The target was a Crp/Fnr family transcriptional regulator from Burkholderiales.

Target sequence: MSMNTKATQAPHSGATESSDDWLADGQVRTYRRGQKIIEAGSPLAEWIAISGGAAFLAARVAADTRVAVAALWLGDVIGADSPLGQLAARYDVTALVDVTTIHIPLPRMKDTHAPQRDAATGELYAATASRLQDQITMRLAGNGFQRLISVLATLAAALSSSQRTGAASNSLALPVSQACIGQLSGLSRRQTWIYLGQLAERGWSRTSRTKVTLEGLNAWLSLMSEVEARGLDCIGTVDQCDLTLSRLASGRTALK

Starting minibinder sequence: MKKYITRFFLKLTPRQFKFVKQIIEYTIKKGNPFIDKEAVLEELKEIEKYYEKNKGIDISDLI

Structure prediction before any mutation:
């Protein structure tokens, strides 16, 4: 008989530690832009990871008031026993673009058969929590303009990993309204409109009806790293932001 | 059409990147009409180059 038919002592090979064993029970699901992935108040029965696209997280702060809290994208873990909730959802999660997710029933994630599941879950929860913390911190730290700029750069980053397919290489149409951008920035509609207008005058955005398009996408994609290195003052005013984006668009990152 | 590494990947530890890569690969294996497979695989190669060049780590040993 072949040695591999003696199953009680099957070799524990490095090959059986293959990179995706811990995902084997996972169901891949798809959501169209605008569909809810998680509805606040609903029971959470599955571990959920975003594997493509981007979503946004919204919280209910009053009976008739919802606030957009953060963008979520590739690698964020949501669902049961995640940073976003335990047994019941605390937030809505809505697809910003077409989204893919991997769903695993929570009992399967807690199965002690696959110790790599514990490691993966722990690492991904830490990454998700850190990303949420960064976005919340930016909303607390900046003035209104800085918050808007940080939100736009964050949306650019979140959407670009799933949208880099094509011909419009240096522009990005945002799939959210100006009102949503304002909510993410903690701004009134009027303040949002004013600041987007200032960016449009400098050529870094365009507004068409209710839609916002970012121009100079390569600069937007580099902007949050620049802010982290130099501080919020580099986007403290529209003129400072214009200078910063202009430097990044030219490919220069060291010129002062 | 130059590829850009998103800020998300730049902030991951090597272990976190390992698991995110596995999530991506699993979704590609299962088939997904919303993902440009070629674009995603090319982005993964750029991220791996970043880790080798800028982190001083051969991530093939971590994967």
């Amino acid at each position: 008989m072949s040695m591999n038919t003696k199953a009680t002592q099957a070799p524990h090979s490095g090959a059986t530690e293959s990179s995706d064993d811990w995902l084997a029970d996972g169901q891949v699901r798809t959501y169209r832009r605008g569909q809810k992935i998680i509805e606040a108040g609903s029971p959470l029965a599955e571990w959920i990871a975003i594997s493509g696209g981007a979503a946004f997280l919204a919280a209910r702060v009053a009976a008739d008031t919802r606030v957009a809290v953060a963008a979520l994208w590739l690698g964020d873990v949501i669902g049961a026993d995640s940073p976003l909730g335990q047994l019941a959802a605390r937030y809505d999660v809505t697809a910003l673009v077409d989204v893919t997710t991997i769903h695993i029933p929570l009992p399967r994630m807690k199965d002690t058969h696959a110790p790599q599941r514990d490691a993966a879950t722990g690492e991904l929860y830490a990454a998700t929590a850190s990303r949420l913390q960064d976005q919340i911190t930016m909303r607390l730290a900046g003035n209104g303009f800085q918050r808007l700029i940080s939100v736009l750069a964050t949306l650019a980053a979140a959407l670009s990993s799933s949208q880099r397919t094509g011909a419009a290489s240096n522009s990005l149409a945002l799939p959210v309204s100006q009102a949503c951008i304002g909510q993410l920035s903690g701004l009134s509609r009027r303040q949002t409109w004013i600041y987007l207008g200032q960016l449009a005058e400098r050529g870094w955005s365009r507004t068409s009806r209710t839609k916002v398009t970012l121009e100079g996408l390569n600069a937007w994609l580099s902007l949050m790293s620049e802010v982290e290195a130099r501080g919020l003052d580099c986007i403290g005013t529209v003129d400072q932001c214009d200078l910063t984006l202009s430097r990044l668009a030219s490919g220069r990152t060291a010129l002062k | 059409m130059k590829k850009y590494i998103t800020r998300f990947f730049l902030k991951l530890t090597p272990r976190q990147f390992k698991f995110v890569k596995q999530i991506i690969e699993y979704t590609i294996k299962k088939g997904n009409p919303f993902i440009d497979k070629e674009a995603v695989l090319e982005e993964l190669k750029e991220i791996e180059k970043y880790y080798e060049k800028n982190k001083g780590i051969d991530i093939s040993d971590l994967i």

All structures and outcomes below were computed with a structural model, so they are plausible but untested by experiment.

## Variant 1

The first swaps in the binder were M1->F + R7->K. M1 had no stable partner, while R7, in helix 1, formed a salt bridge with target E228. By the model, binding was about as likely as before, and the starting design remained the running best. F1 lay against target L217 and L221, but K7 only grazed target S222 and S225. The added hydrophobic contact may have offset the lost bridge.

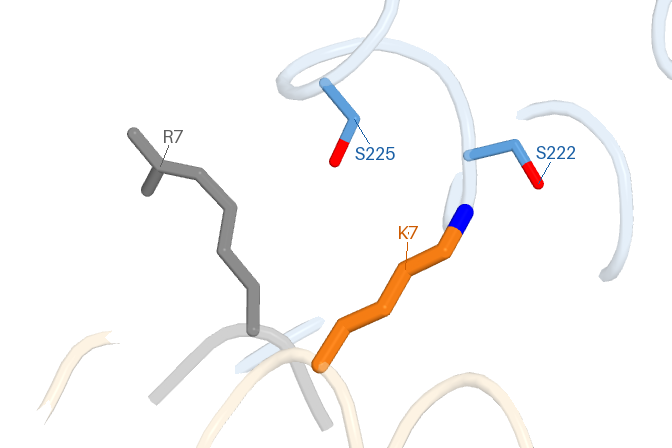
R7->K near target S222 and S225, with the old binder laid onto the new pose (old side chain gray, new orange, target residues blue). In every panel, a dashed line is a polar contact in that particular model; a bond that most other predictions lack is treated as absent in the text.

## Variant 2

V20->N + K29->H altered helix 2, where V20 touched target L74 and K29 paired with target D20. The model rated this variant far less likely to bind and could not place it reliably. A polar amide may suit the surface around that leucine poorly, although losing the lysine's charge could also have mattered.

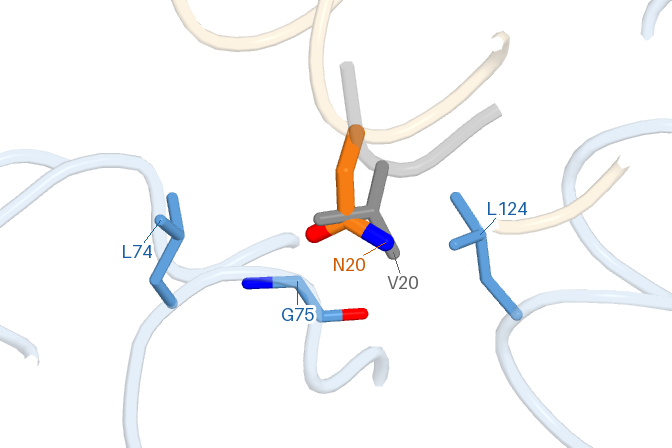
V20->N with target L74, G75 and L124.

## Variant 3

Next came K11->M + I24->F + D36->L. K11 had bridged to target D134 and E228, I24 had touched target L74, and loop residue D36 had been free. The predicted chance of binding hardly moved, so the swaps were dropped. M11 left the interface, F24 kept its predecessor's partner, and L36 met target S162, Q163 and R164. Binder R7 picked up target D134, perhaps covering for the missing lysine.

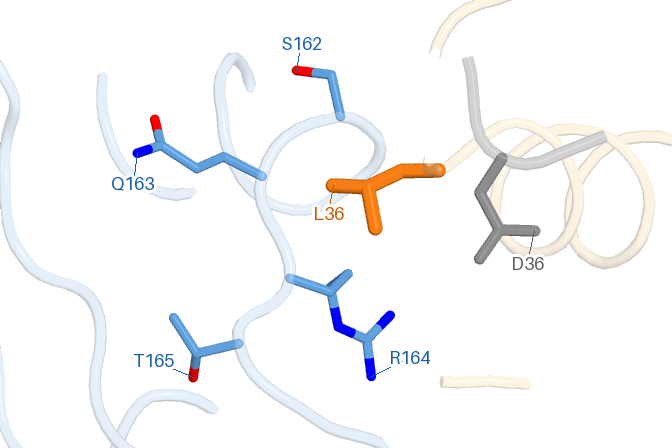
D36->L beside target S162, Q163, R164 and T165.

## Variant 4

K2->N + F8->Y changed an unengaged loop lysine and a helix 1 ring that rested on target W73, L74 and R131. This design was far more likely to bind, by the model, and became the running best. In a shifted pose, Y8 lay against target W73, N2 stayed free, and binder V20, I23 and T27 reached target G75, L23 and I102, respectively. The added hydroxyl may have favored this seating, but neither swap was tested alone.

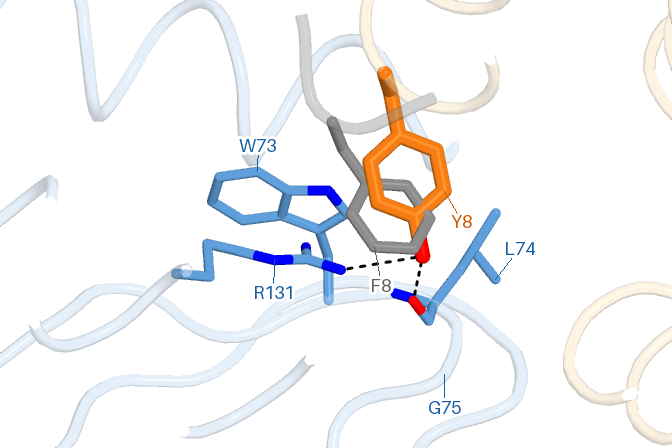
F8->Y among target W73, L74, G75 and R131.

## Variant 5

K3->T + Q16->Y + F34->M was built on variant 4. K3 had no partner, and Q16 touched target A127 and hydrogen-bonded to the backbone of target E123. Loop residue F34 covered target T30, D98 and V99. Binding became much less likely in the model. The binder moved, Y16 bonded to the backbone of target G75 instead, and M34 lost target V99 and a backbone bond to target G53. Either the bulky tyrosine or the flexible methionine could have unsettled the fit.

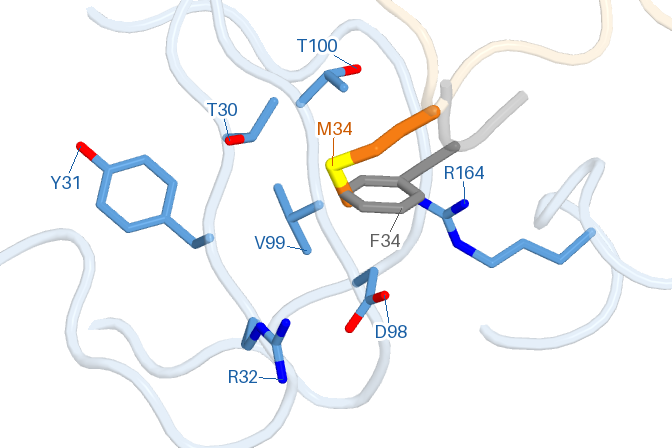
F34->M with target T30, D98, V99 and R164.

## Variant 6

In N2->Q + K11->D + Q16->H, the old asparagine was free, the lysine paired with target E228, and the glutamine contacted target E123 and A127. The predicted likelihood of binding fell far below that of variant 4. The pose changed, D11 found no partner, and H16 touched target L124 without the glutamine's backbone bond. Since a neutral residue 11 was tolerated in variant 3, repulsion from target E228 or the change at binder position 16 seemed likelier causes than the lost bridge alone.

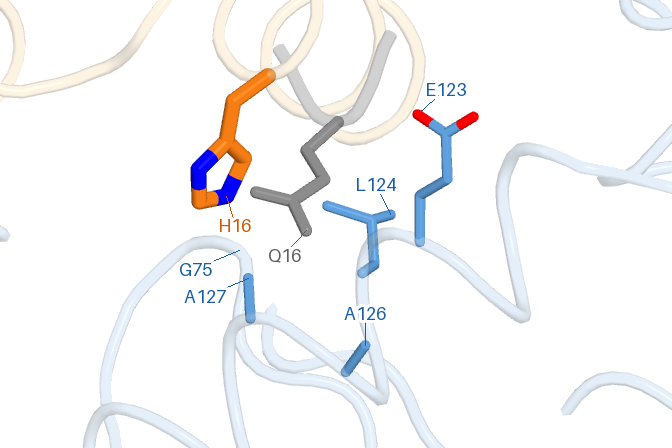
Q16->H near target E123, L124 and A127.

## Variant 7

K3->D + I5->N + I35->L replaced two unengaged helix 1 residues and a loop isoleucine that leaned on target L74. The model judged the result less likely to bind. N5 met target S161, while D3 and L35 made only glancing contacts. Leucine branches farther from the backbone than isoleucine, which may have disturbed the loop, as neighboring F34 lost its bond to target G53.

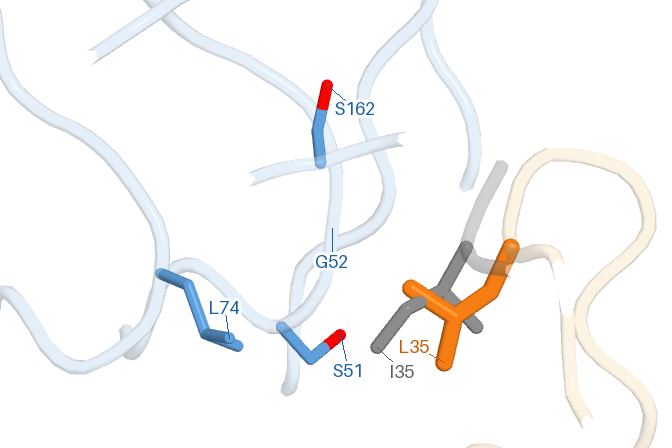
I35->L with target S51, G52, L74 and S162.

## Variant 8

Y4->W + Y8->L exchanged the tyrosines of helix 1. Y4 had sat against target S160, S161 and L221, and Y8 against target W73. Modelled prospects of binding dropped sharply. W4 kept the serines but lost target L221, and L8 still reached target W73. The contacts here changed too little to explain so large a fall, though the tyrosines' shape or hydroxyls may have mattered.

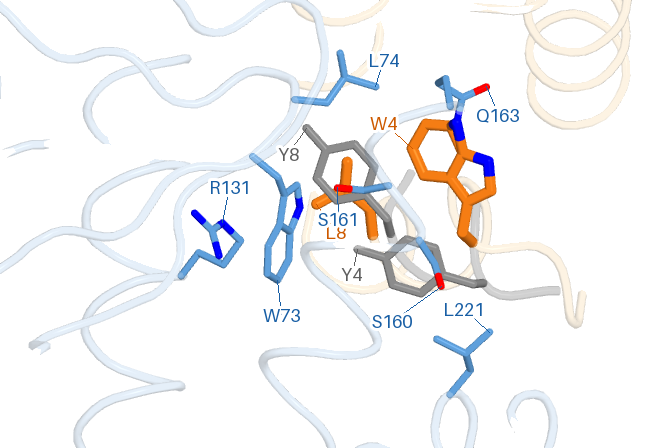
Y4->W + Y8->L with target W73, S160, S161 and L221.

## Variant 9

F19->I + K30->Y acted on helix 2, where F19 nestled among target W22, A119, A120, E123 and L124, and K30 lay on target V28. This variant was less likely to bind than the running best, by the model. The binder shifted, I19 no longer reached target A119, and Y30 merely brushed target V28. Isoleucine probably filled the site less fully than a flat ring, although the tyrosine may have contributed.

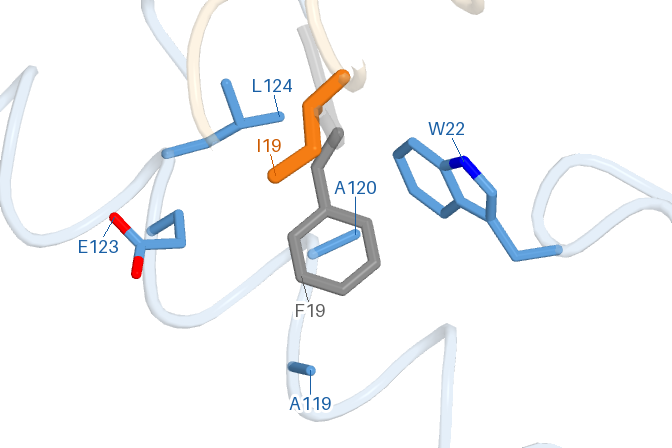
F19->I among target W22, A119, A120, E123 and L124.

## Variant 10

Of the residues replaced in I5->L + Y26->F + D58->K, only Y26 had steady contacts, touching target L23 and I102 and hydrogen-bonding to that leucine's backbone. The model found binding more likely, and this became the running best. F26 lay against target L23, A24 and I102, L5 skimmed target L74 and S161, and K58 stayed free. Elsewhere, binder N2 bonded to target S160, Y4 met target W73, and R7 settled against target E228. A plain ring may suit the largely nonpolar patch around F26, but the gain belonged to all three swaps together.

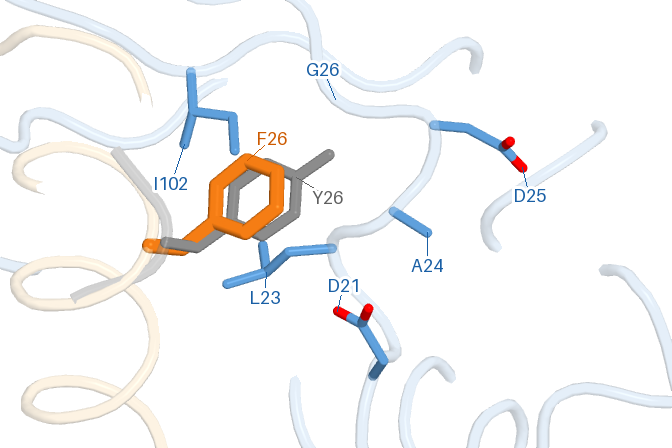
Y26->F beside target L23, A24, G26 and I102.

## Variant 11

K3->H + I23->L + E25->Y was made on variant 10. K3 had grazed target S222, I23 had contacted target W22, L23 and S51, and E25 had been free. The computed likelihood of binding declined. H3 bonded to target R252, and the new leucine traded target S51 for A49, I102 and L124. However, the contacts just gained by binder N2, Y4 and R7 disappeared, suggesting that repacking helix 2 carried a distant cost.

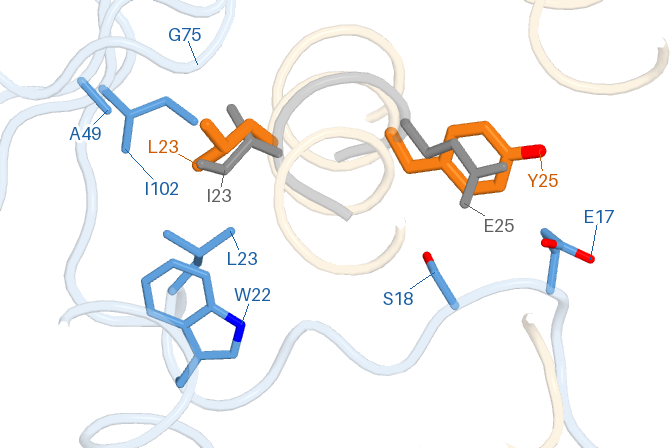
I23->L + E25->Y with target W22, L23, A49 and I102.

## Variant 12

I23->R + K30->W + I63->N replaced the isoleucine beside target W22, L23 and S51, the lysine on target V28, and the unengaged final residue. Binding was far less likely by the model, which gave no dependable placement. Forcing a charged arginine into a hydrophobic site was a plausible cause, though it was not isolated.

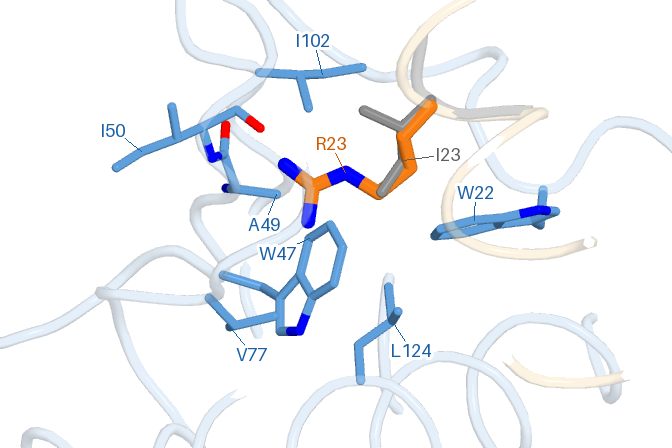
I23->R laid onto the earlier design's pose, near target W22, W47, A49, I102 and L124.

## Variant 13

I23->L + E48->Q again changed the residue touching target W22, L23 and S51, now with a helix 3 glutamate that had no partner. The design came out less likely to bind in the model. Q48 stayed free, and the leucine's contacts and the distant losses matched variant 11. The same result with different companion swaps pointed to the leucine, implying that shape mattered here as well as hydrophobicity.

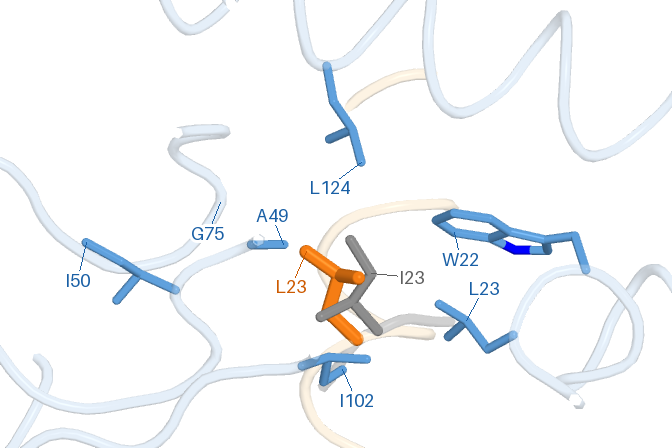
I23->L among target W22, L23, A49, I102 and L124.

## Variant 14

F19->Y + T27->V added a hydroxyl to the ring lying by target W22 and A120, and removed one from the threonine touching target V28, S51 and I102. By the model, the pair lowered the chance of binding. Y19 kept all the ring's partners, while V27 lost target V28. Burying the new hydroxyl may have been costly, but the contacts did not single out either swap.

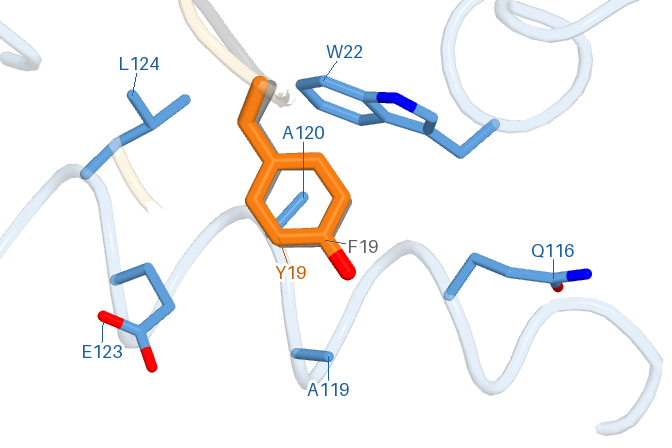
F19->Y with target W22, Q116, A119, A120, E123 and L124.

## Variant 15

Before Q22->T + F34->N + I35->Q, Q22 hydrogen-bonded to target W22, F34 covered target T30, D98 and V99, and I35 made only light contacts. The variant was predicted to be less likely to bind. In an altered pose, T22 touched target W22 without the bond, N34 disengaged, and Q35 just reached target T100. Losing the loop's aromatic anchor probably contributed.

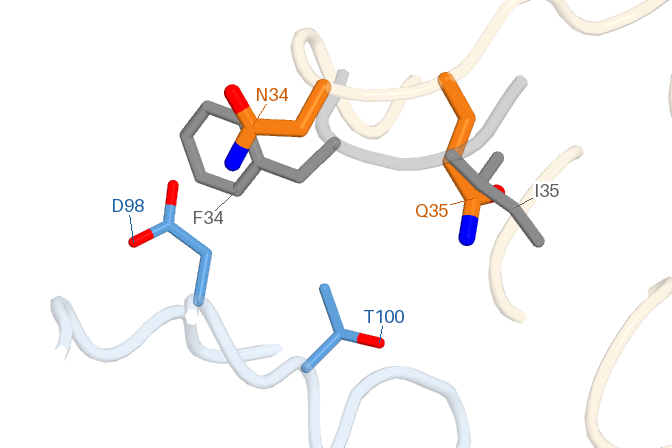
F34->N + I35->Q near target D98 and T100, with the old binder laid onto the new pose.

## Variant 16

F19->E + E25->N + I35->V replaced the ring between target W22 and the helix bearing E123, along with the free E25 and the loosely engaged I35. The model made binding much less likely. The binder moved, and E19 hydrogen-bonded to target W22 but lost target A119 and E123. A carboxylate was probably ill suited to a hydrophobic site bordered by another glutamate.

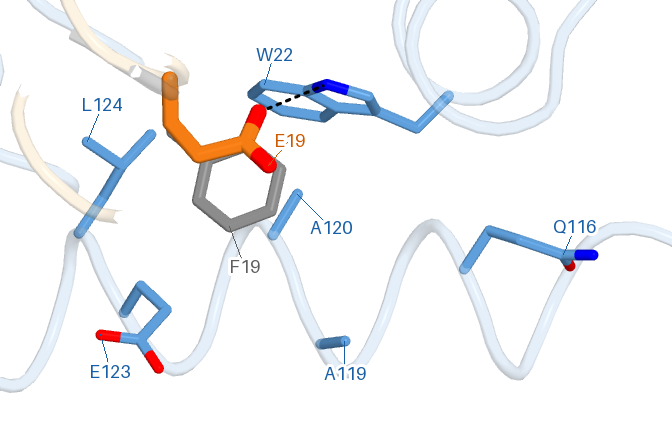
F19->E among target W22, A119, A120, E123 and L124.

## Variant 17

N2->K + T6->V + F26->Y restored two starting residues and changed the unengaged T6. N2 had bonded to target S160, and F26 had touched target L23, A24 and I102. This design was far less likely to bind, by the model. The pose shifted, K2 and V6 had no partners, and binder Y4 lost target W73 and A157. Y26 bonded to the backbone of target L23 and G26, so added hydrogen bonds apparently did not compensate for the changes around helix 1.

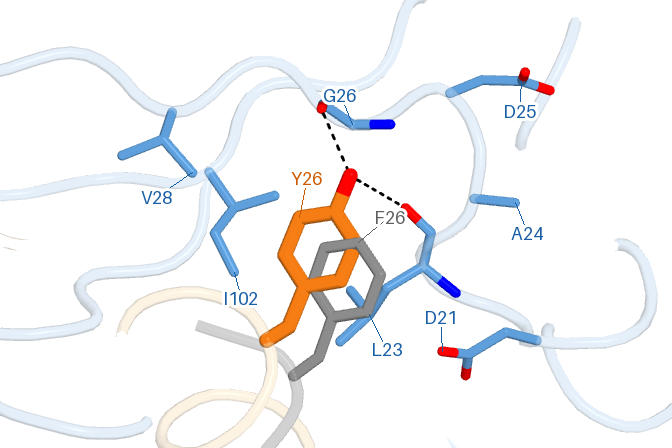
F26->Y beside target L23, A24, G26, V28 and I102.

## What the target wants

The overall best was variant 10, carrying K2->N + I5->L + F8->Y + Y26->F + D58->K. The model placed it confidently and rated it far more likely to bind than the start.

Final sequence: MNKYLTRYFLKLTPRQFKFVKQIIEFTIKKGNPFIDKEAVLEELKEIEKYYEKNKGIKISDLI

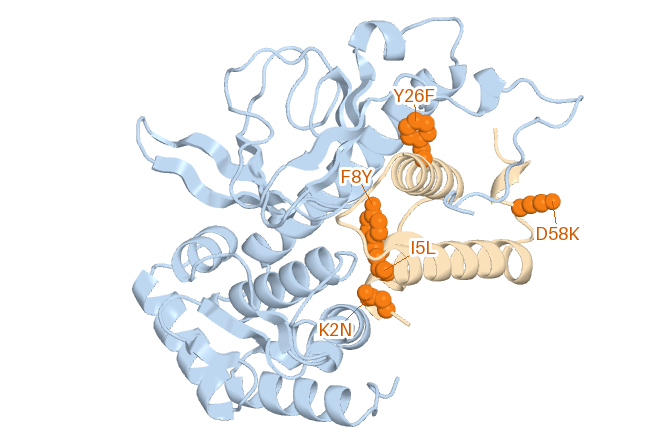
The final complex, with the target pale blue, the binder pale orange and side chains that differ from the start as orange spheres.

The predictions favored a hydrophobic face on binder helix 2: phenylalanine at 19 and isoleucine at 23 around target W22, valine at 20, and phenylalanine at 26 against target L23 and I102. Glutamines at 16 and 22 supplied hydrogen bonds, threonine fitted at 27, and phenylalanine at 34 held the loop against the target's strands. Near the binder's N terminus, the preferred set was asparagine at 2, tyrosines at 4 and 8, and positive residues at 7 and 11 facing target E228 and D134. In the final pose, binder Y8 bonded to the backbone of target L74 and rested on target R131.

The predictions disfavored designs with charge at binder positions 19 or 23, polar amides at 20 or 34, an acid at 11, or rings at 16. Even conservative swaps at 19 and 23 accompanied losses. Because every variant combined swaps, these preferences remained inferences, firmest where they recurred.